Interviewer: A glutamate on a target loop, touched by both antibody chains, marks this site. The target is a DUF6291 domain-containing protein from Holdemanella: MVDNSKPKTQKIGMVVYFDWIDTLDSLSDKQSSDLMKHILKYGKSLYEGTEIAPPSDPFVKLAFQTMKGQLDRDYQKWLNKCEQNKRNIMKRYNKDESNFDPLNP

The starting binder is an antibody Fv: VH: EVQLQQSGAELVKPGASVKISCKASGYISSTDFMNWVKQSRGKSLEWIGYIALGSGNANYNQRFKGKATLTVDKSSSTAYIQLNSLTSEDSAVYYCARSEKTPDSGFDYWGQGTSVTVSS VL: DIVMTQTTSSLSASLGDRVTISCRASQDVFKYLNWYQQKPDGTVKLLLYYASNLASGVPSRFSGSGSGTDYSLTISNLEPEDIATYYCQQRSPGKNTFGGGTKLEIK

The two are predicted to dock like this:
């Protein structure tokens, strides 16, 4: 039957946070660009289940470390929601198959 | 502290399949990967692939595509490798090993290894 | 693919010696290089990661160095429990390659 180990919905975006402004303001324009690119690539790699190299610039790497925890937590919340939705669908499906009552659908 | 416990040794006939389990205890993050590594008798370690523990997405060394299938059961914290169409060249010790998402980390926890012997 | 070469397959040394094990990559691996110890019973553990970082619980007599294509593992003050085979490993996204191993024996 259904492959319950993989999310079915494609993840095409991520949450960004206002408190990143101070970090970006403390970096050069090049470093801020590299940081934002890495945030997006790291986020995408979480949902794809792939490895990603860390930033090469030490200041970008350090700045990203302050943001990584939130990205990981958002990913875990998304995984938990996917698992709960899957369980809820399976409960309704199993109830409909085994206990169908045309008077109480 | 993470511990990885693998299933026991397997003696199987050519053409059969085998499924090896790797149960994790302790803290394992959804961003972590479980790697699988083969070591034939007297030979080096050979990376088979990894599976992302959160998503269940697997990535394989091309040499093992079609031979190995990686899965994970998150409810039991257990990763699996299935080896198909076994031949004597598949006789080896198979290890599971945990890694973090970035390559600047190592395989920091290893299972004890599972010996697979393919004989007629 | 990146080839990892440990040209010394076997090495003999005396207790208390300082031993250096070499690992060469076919191309720059940017310090994404790890060292593992495999005991004779098959037990494998991480010694060093990112070329020179000591893994948790590993004695400080183990150290690593190198950059580019050339890396080494050094064991100072060799002890009997250091009898093992030592593997280098390069990591890159989606690819992992081990060296052929260097078996360390005590004279």
């Amino acid at each position: 039957m259904v492959d319950n180990s993989k999310p079915k919905t494609q993840k095409i975006g991520m949450v960004v946070y206002f408190d990143w402004i101070d970090t970006l303001d403390s970096l050069s324009d090049k470093q801020s660009s590299d940081l934002m690119k890495h945030i997006l690539k790291y986020g995408k790699s979480l949902y794809e289940g792939t490895e990603i190299a860390p930033p090469s610039d030490p200041f970008v790497k350090l700045a990203f470390q302050t943001m990584k925890g939130q990205l990981d937590r958002d990913y875990q919340k998304w995984l938990n929601k996917c698992e709960q939705n899957k369980r809820n669908i399976m409960k309704r499906y199993n109830k409909d198959e085994s206990n169908f009552d045309p008077l109480n659908p | 502290e993470v511990q990885l416990q693998q299933s026991g040794a397997e003696l199987v006939k050519p053409g059969a399949s085998v499924k090896i389990s790797c149960k994790a205890s302790g803290y394992i993050s959804s961003t972590d990967f479980m790697n699988w590594v083969k070591q034939s008798r007297g030979k080096s370690l050979e990376w088979i692939g990894y599976i992302a523990l959160g998503s269940g997405n697997a990535n394989y060394n091309q040499r093992f595509k079609g031979k190995a299938t990686l899965t994970v059961d998150k409810s039991s914290s257990t990763a699996y490798i299935q080896l198909n169409s076994l031949t004597s060249e598949d006789s080896a010790v198979y290890y599971c090993a945990r890694s973090e998402k970035t390559p600047d980390s190592g395989f920091d926890y290893w299972g004890q290894g599972t010996s697979v012997t393919v004989s007629s | 693919d990146i080839v990892m070469t440990q040209t010394t397959s076997s090495l003999s040394a005396s207790l208390g010696d300082r031993v250096t094990i070499s690992c060469r990559a076919s191309q720059d691996v940017f310090k994404y290089l790890n060292w593992y110890q495999q005991k004779p019973d098959g037990t494998v553990k991480l010694l060093l990661y990112y070329a020179s970082n000591l893994a948790s619980g590993v004695p400080s007599r183990f150290s690593g160095s190198g950059s580019g294509t050339d890396y080494s593992l050094t064991i100072s003050n060799l002890e009997p429990e250091d009898i093992a085979t030592y593997y280098c490993q390069q990591r890159s996204p989606g690819k992992n390659t081990f060296g052929g191993g260097t078996k360390l024996e005590i004279k």

How should I read the results?

Designer: Every structure, and every gain, loss or lack of change, is a computed estimate, not a measurement. Binder residues are labelled heavy or light and numbered sequentially along each chain; all others are the target's. Each step edits the incumbent, the best design so far, and is judged against it.

Interviewer: What does heavy S55N/K101P do?

Designer: It ranks worse. In CDR-H3, heavy K101 packs against Y42, S45, L46 and I52 and hydrogen-bonds to S45 and T50; proline makes only a backbone bond with I52. In CDR-H2, heavy N55 bonds to the Y47 backbone instead of Y75. Neither edit can be blamed alone.

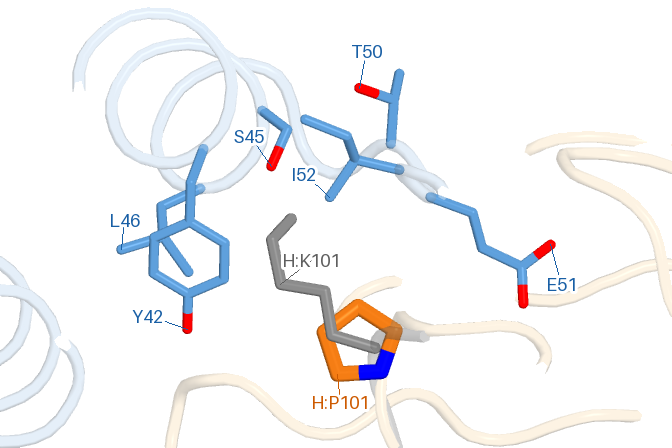
Heavy K101P near target Y42, S45 and I52, with the old side chain gray, the new one orange and target residues blue. Here and below, any dashes link polar atoms that lie close in one sampled model; the text follows the consensus of the predictions, so the two can differ.

Interviewer: And heavy S55T?

Designer: Predicted affinity rises, making this the incumbent. A backbone hydrogen bond to Y75 gives way to packing, probably because threonine's extra methyl suits the aromatic ring. Heavy K101 also gains a backbone bond with I52.

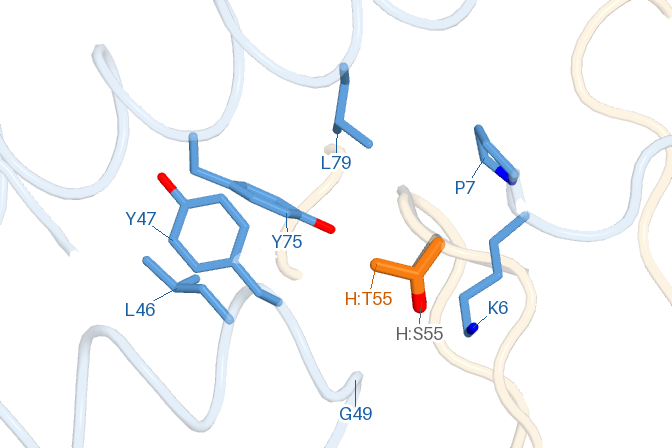
Heavy S55T near target Y47 and Y75.

Interviewer: What about heavy G54F, next door?

Designer: That is a large predicted loss. The glycine only grazes Y75 and L79 on a target helix, and with phenylalanine the complex cannot be modelled reliably. The loop may need glycine's small size or backbone freedom.

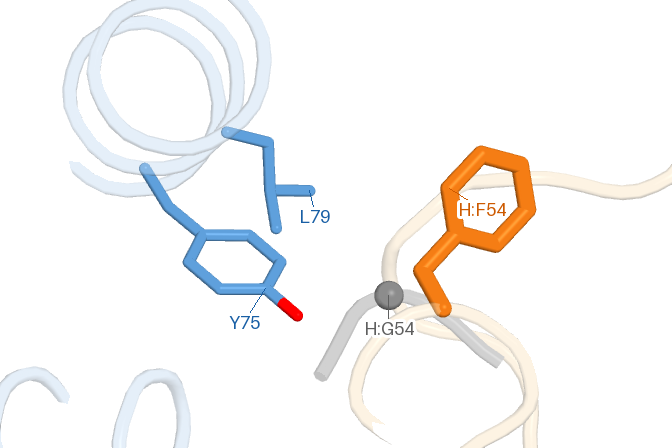
Heavy G54F with target Y75 and L79.

Interviewer: How does heavy F33L fare, in CDR-H1?

Designer: It ranks far worse. Phenylalanine lies against G49, T50 and the loop glutamate, E51, whereas leucine yields no trustworthy binding arrangement. A flat ring plausibly covers this stretch better than a branched side chain.

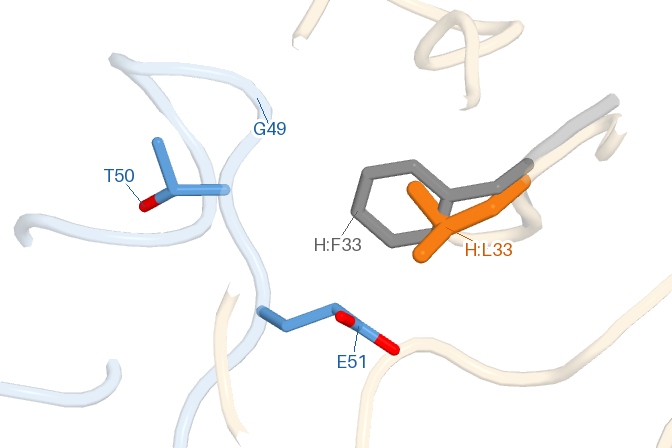
Heavy F33L with target G49, T50 and E51.

Interviewer: What comes of pairing heavy S30A with light Y32L?

Designer: Predicted binding is improved, and both edits carry forward. In CDR-H1, alanine gives up serine's hydrogen bond to Q76 and just brushes that helix. In CDR-L1, leucine rests on P54 as tyrosine does. Heavy P103 gains packing with I52 and heavy D104 with P54, while heavy K101 loses its I52 backbone bond. The credit cannot be divided between the edits.

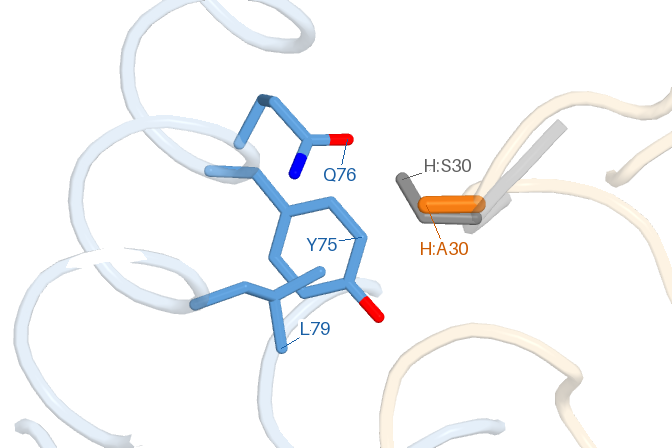
Heavy S30A beside target Y75, Q76 and L79.

Interviewer: And heavy T55R?

Designer: Predicted affinity falls sharply. Arginine trades threonine's packing on Y75 for Y47, G49 and W78, and bonds to the Y47 backbone. Those new contacts don't explain the loss; perhaps a long, charged side chain fits poorly here.

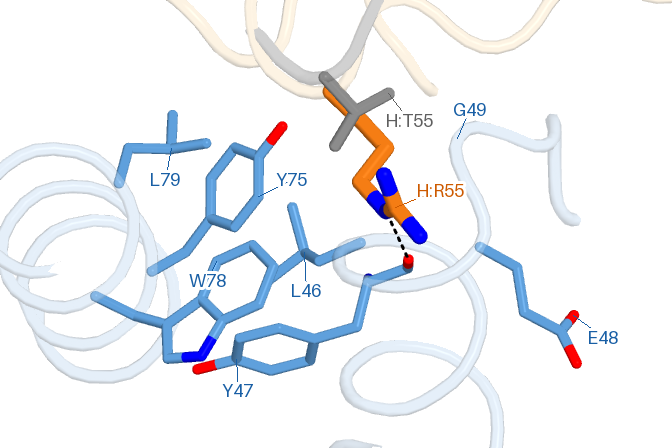
Heavy T55R among target Y47, G49, Y75 and W78.

Interviewer: What happens with heavy P103L, in CDR-H3?

Designer: It ranks better and becomes the incumbent. Packing shifts from I52, A53 and P54 to E51, I52 and A53, and heavy L103 and heavy K101 both gain backbone hydrogen bonds with I52. Unlike proline, leucine has a backbone NH, which may help the loops pair. That apparently outweighs the contacts CDR-H2 loses with E48, G49 and T50.

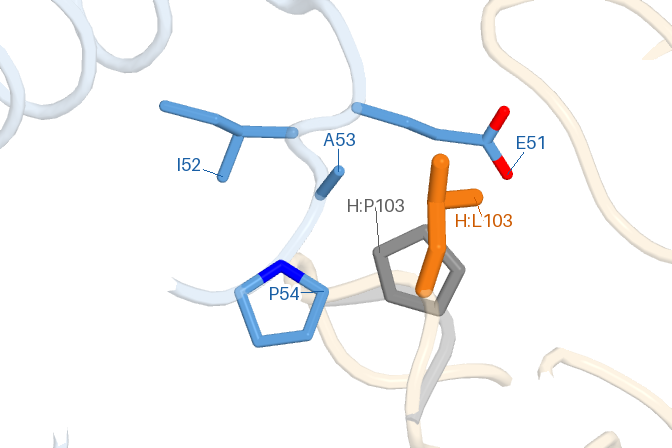
Heavy P103L along target E51, I52, A53 and P54.

Interviewer: How about light R91F/P93M, in CDR-L3?

Designer: Predicted binding is reduced. Light R91 forms a salt bridge with E51, while phenylalanine finds no lasting contact. Methionine, like the proline it replaces, only skims the target. The lost charge pair is a likely cause, though this step doesn't isolate it.

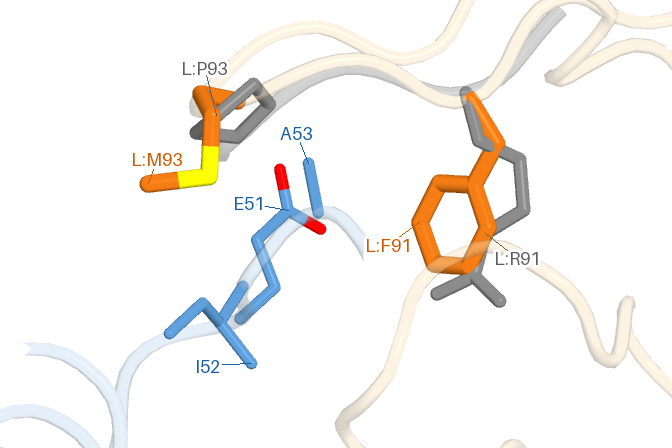
Light R91F/P93M near target E51, I52 and A53.

Interviewer: And heavy T55A/G56P?

Designer: The pair ranks worse. Alanine has a backbone bond to Y75 in place of threonine's packing, and heavy K101 loses its bond to the S45 backbone. Heavy position 56 has no stable contact either way, so any effect of proline may come through loop shape.

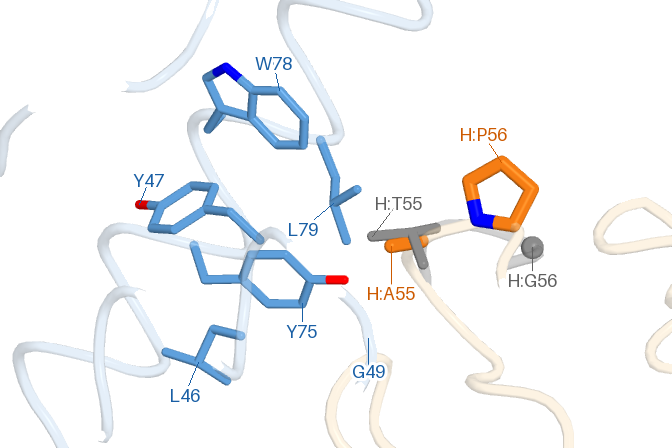
Heavy T55A/G56P near target Y47, Y75 and W78.

Interviewer: What does heavy G54E give?

Designer: A large predicted loss. Glutamate packs against L79, but heavy T55 loses its packing with Y75, heavy T31 its packing with D72, and heavy Y50 its bond to the E51 backbone. As with phenylalanine, adding a side chain seems to upset the surrounding fit.

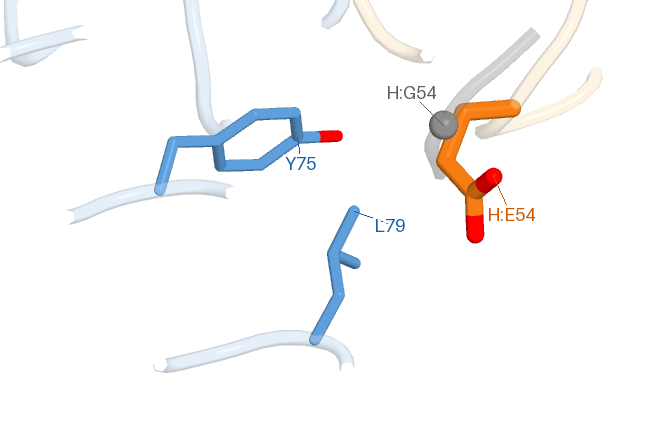
Heavy G54E with target Y75 and L79.

Interviewer: And heavy N57D, in the same loop?

Designer: Predicted binding is essentially unchanged, so the incumbent stays. A hydrogen bond to the E48 backbone is exchanged for a salt bridge with K8, and heavy Y50 loses its E51 backbone bond. These changes may roughly cancel.

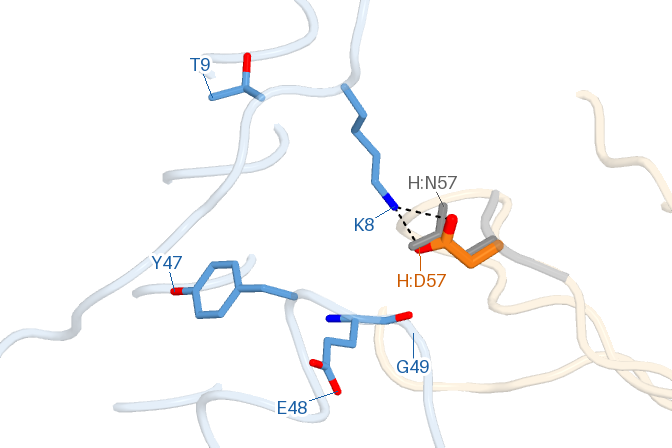
Heavy N57D near target K8 and E48.

Interviewer: What about heavy T55D?

Designer: Predicted affinity falls. Aspartate sits only loosely against Y47, E48, G49 and Y75. A carboxylate is probably a poor substitute for threonine's methyl beside a ring, especially with acidic E48 nearby.

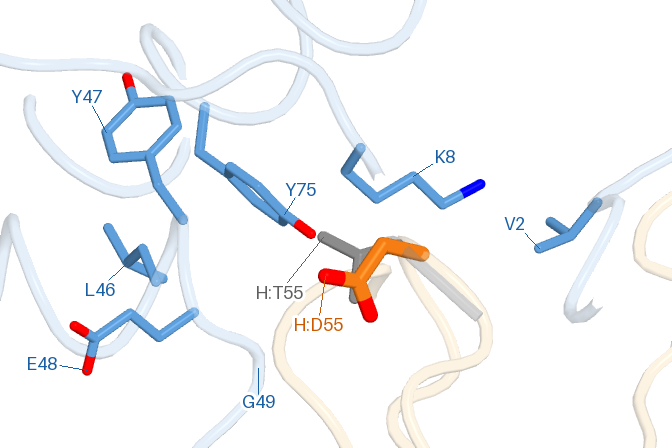
Heavy T55D near target Y47, E48, G49 and Y75.

Interviewer: How does heavy K101W do?

Designer: It ranks far worse. Tryptophan packs against Y42, I52, F64 and K68 but lacks lysine's hydrogen bonds to S45, T50 and I52. Heavy T31 also loses D72, suggesting that the bulky ring shifts the interface.

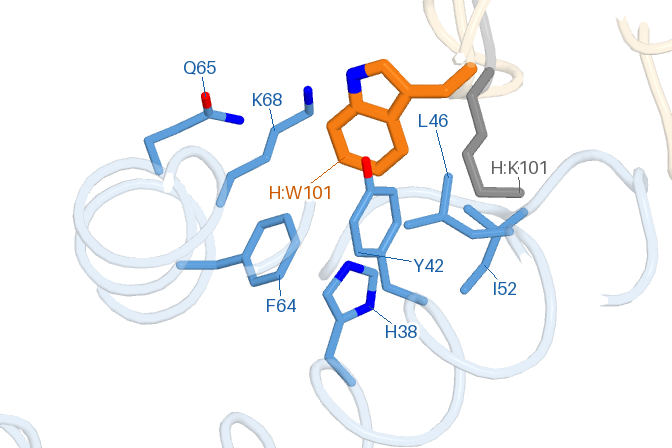
Heavy K101W among target Y42, I52, F64 and K68.

Interviewer: And heavy K101P together with light F30N?

Designer: They rank about level with the incumbent and are not kept. Proline retains only the I52 backbone bond, and heavy Y50 switches its backbone partner from E51 to G49. Light position 30, in CDR-L1, has no persistent contact before or after. The contacts don't explain this tolerance, but it cautions against calling lysine essential.

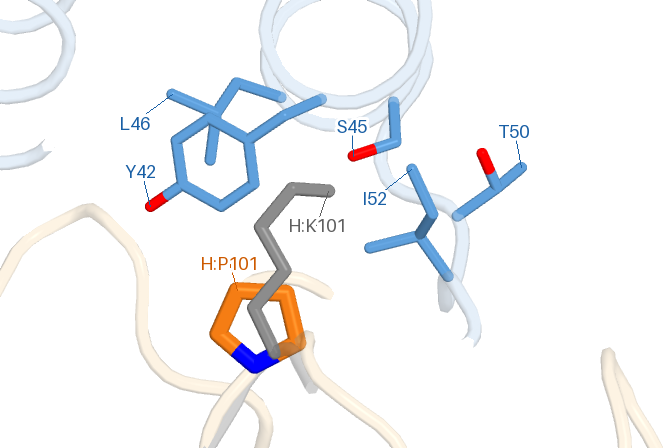
Heavy K101P near target Y42, S45, T50 and I52.

Interviewer: What of heavy K101R?

Designer: Predicted affinity holds about steady, and lysine stays. Arginine, also long and positive, reproduces the hydrogen bonds to S45, T50 and I52 and still lies against Y42 and L46, which likely explains the tie.

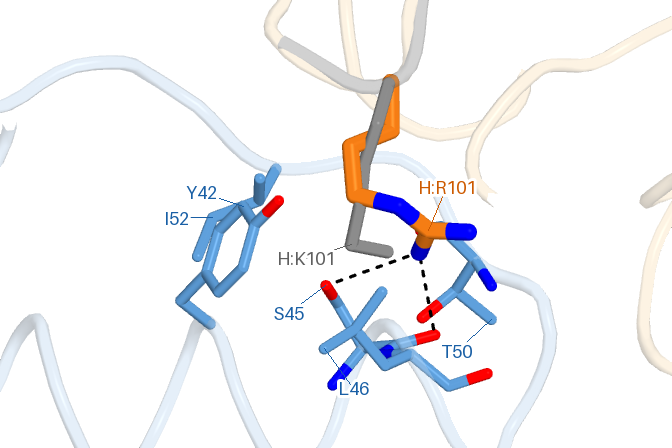
Heavy K101R near target Y42, S45, L46 and T50.

Interviewer: And light K95L, in CDR-L3?

Designer: There is no clear predicted gain or loss, so it is not adopted. Lysine hardly reaches E51 and leucine makes no regular contact, so this charge seems to contribute little.

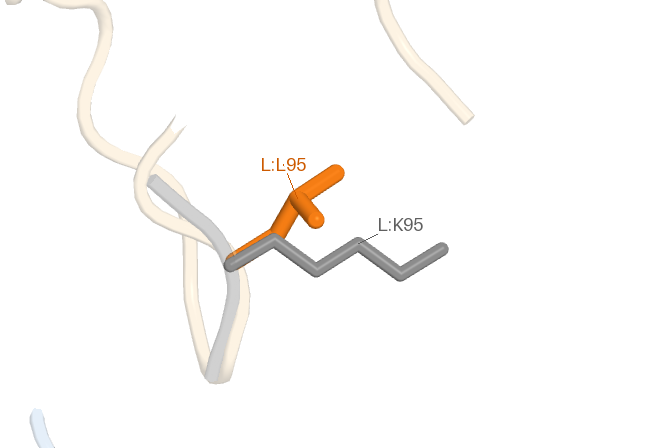
Light K95L, with no target residue close enough to draw.

Interviewer: What does the neighbouring light N96R do?

Designer: Predicted binding is reduced. Arginine turns a glancing contact with E51 into a salt bridge, but light G94 loses its backbone bond to E51 and light L32 its packing on P54. The new pairing may cost more in displaced contacts than it returns.

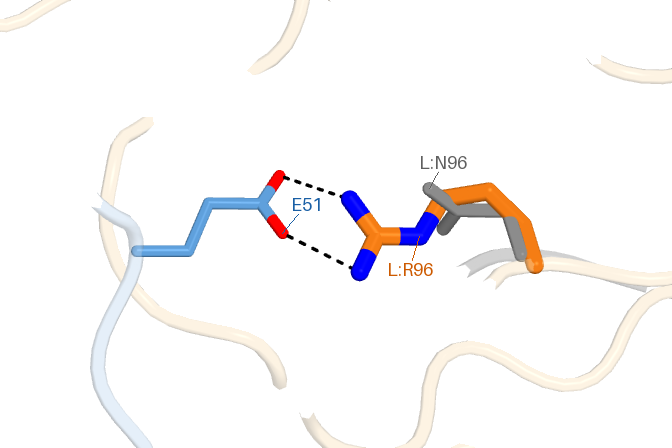
Light N96R with target E51.

Interviewer: And heavy D104T, in CDR-H3?

Designer: It ranks worse. Threonine still packs against P54 but cannot replace aspartate's salt bridge with K61. Heavy T31, heavy Y50 and light L32 also lose contacts, so that bridge may help position the binder.

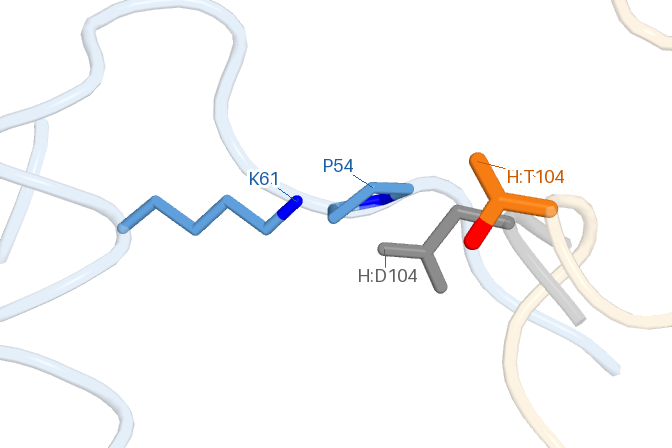
Heavy D104T with target P54 and K61.

Interviewer: Which design comes out best overall?

Designer: The one carrying heavy S30A/S55T/P103L and light Y32L. It ranks far better than the start, with a confidently predicted interface: VH: EVQLQQSGAELVKPGASVKISCKASGYISATDFMNWVKQSRGKSLEWIGYIALGTGNANYNQRFKGKATLTVDKSSSTAYIQLNSLTSEDSAVYYCARSEKTLDSGFDYWGQGTSVTVSS VL: DIVMTQTTSSLSASLGDRVTISCRASQDVFKLLNWYQQKPDGTVKLLLYYASNLASGVPSRFSGSGSGTDYSLTISNLEPEDIATYYCQQRSPGKNTFGGGTKLEIK

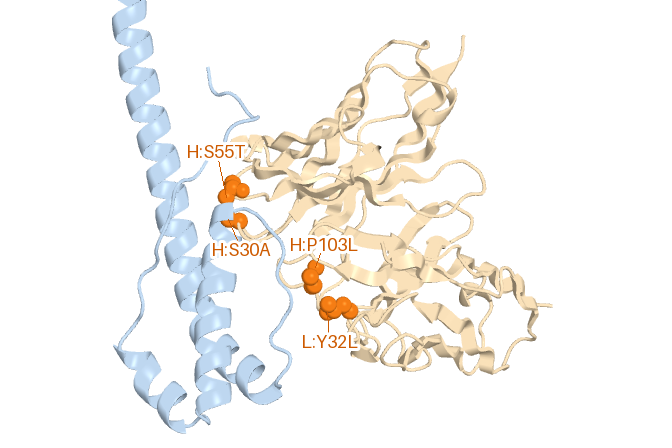
The final complex, with the target pale blue, the binder pale orange and side chains that differ from the start as orange spheres.

Interviewer: So what does this target want from a binder?

Designer: The predictions favor a close grip on the loop from G49 to P54. That means aromatic rings at heavy 33 and heavy 50, leucine at heavy 103 pairing its backbone with I52, and light R91 and the light G94 backbone meeting E51. Leucine at light 32 is enough to cover P54.

Against the helices, they favor glycine at heavy 54, compact threonine at heavy 55 beside Y75, and aspartate at heavy 104 opposite K61. Heavy T31 and the salt bridge from heavy K74 to E83 also sit in the modelled interface, though neither is varied. Heavy 101 takes lysine or arginine equally well, while proline holds level in only one of its two pairings.

They disfavor leucine at heavy 33, bulk at heavy 54, either charge at heavy 55, tryptophan at heavy 101, and another arginine on E51 from light 96. An added contact often brings no predicted gain when it displaces existing ones.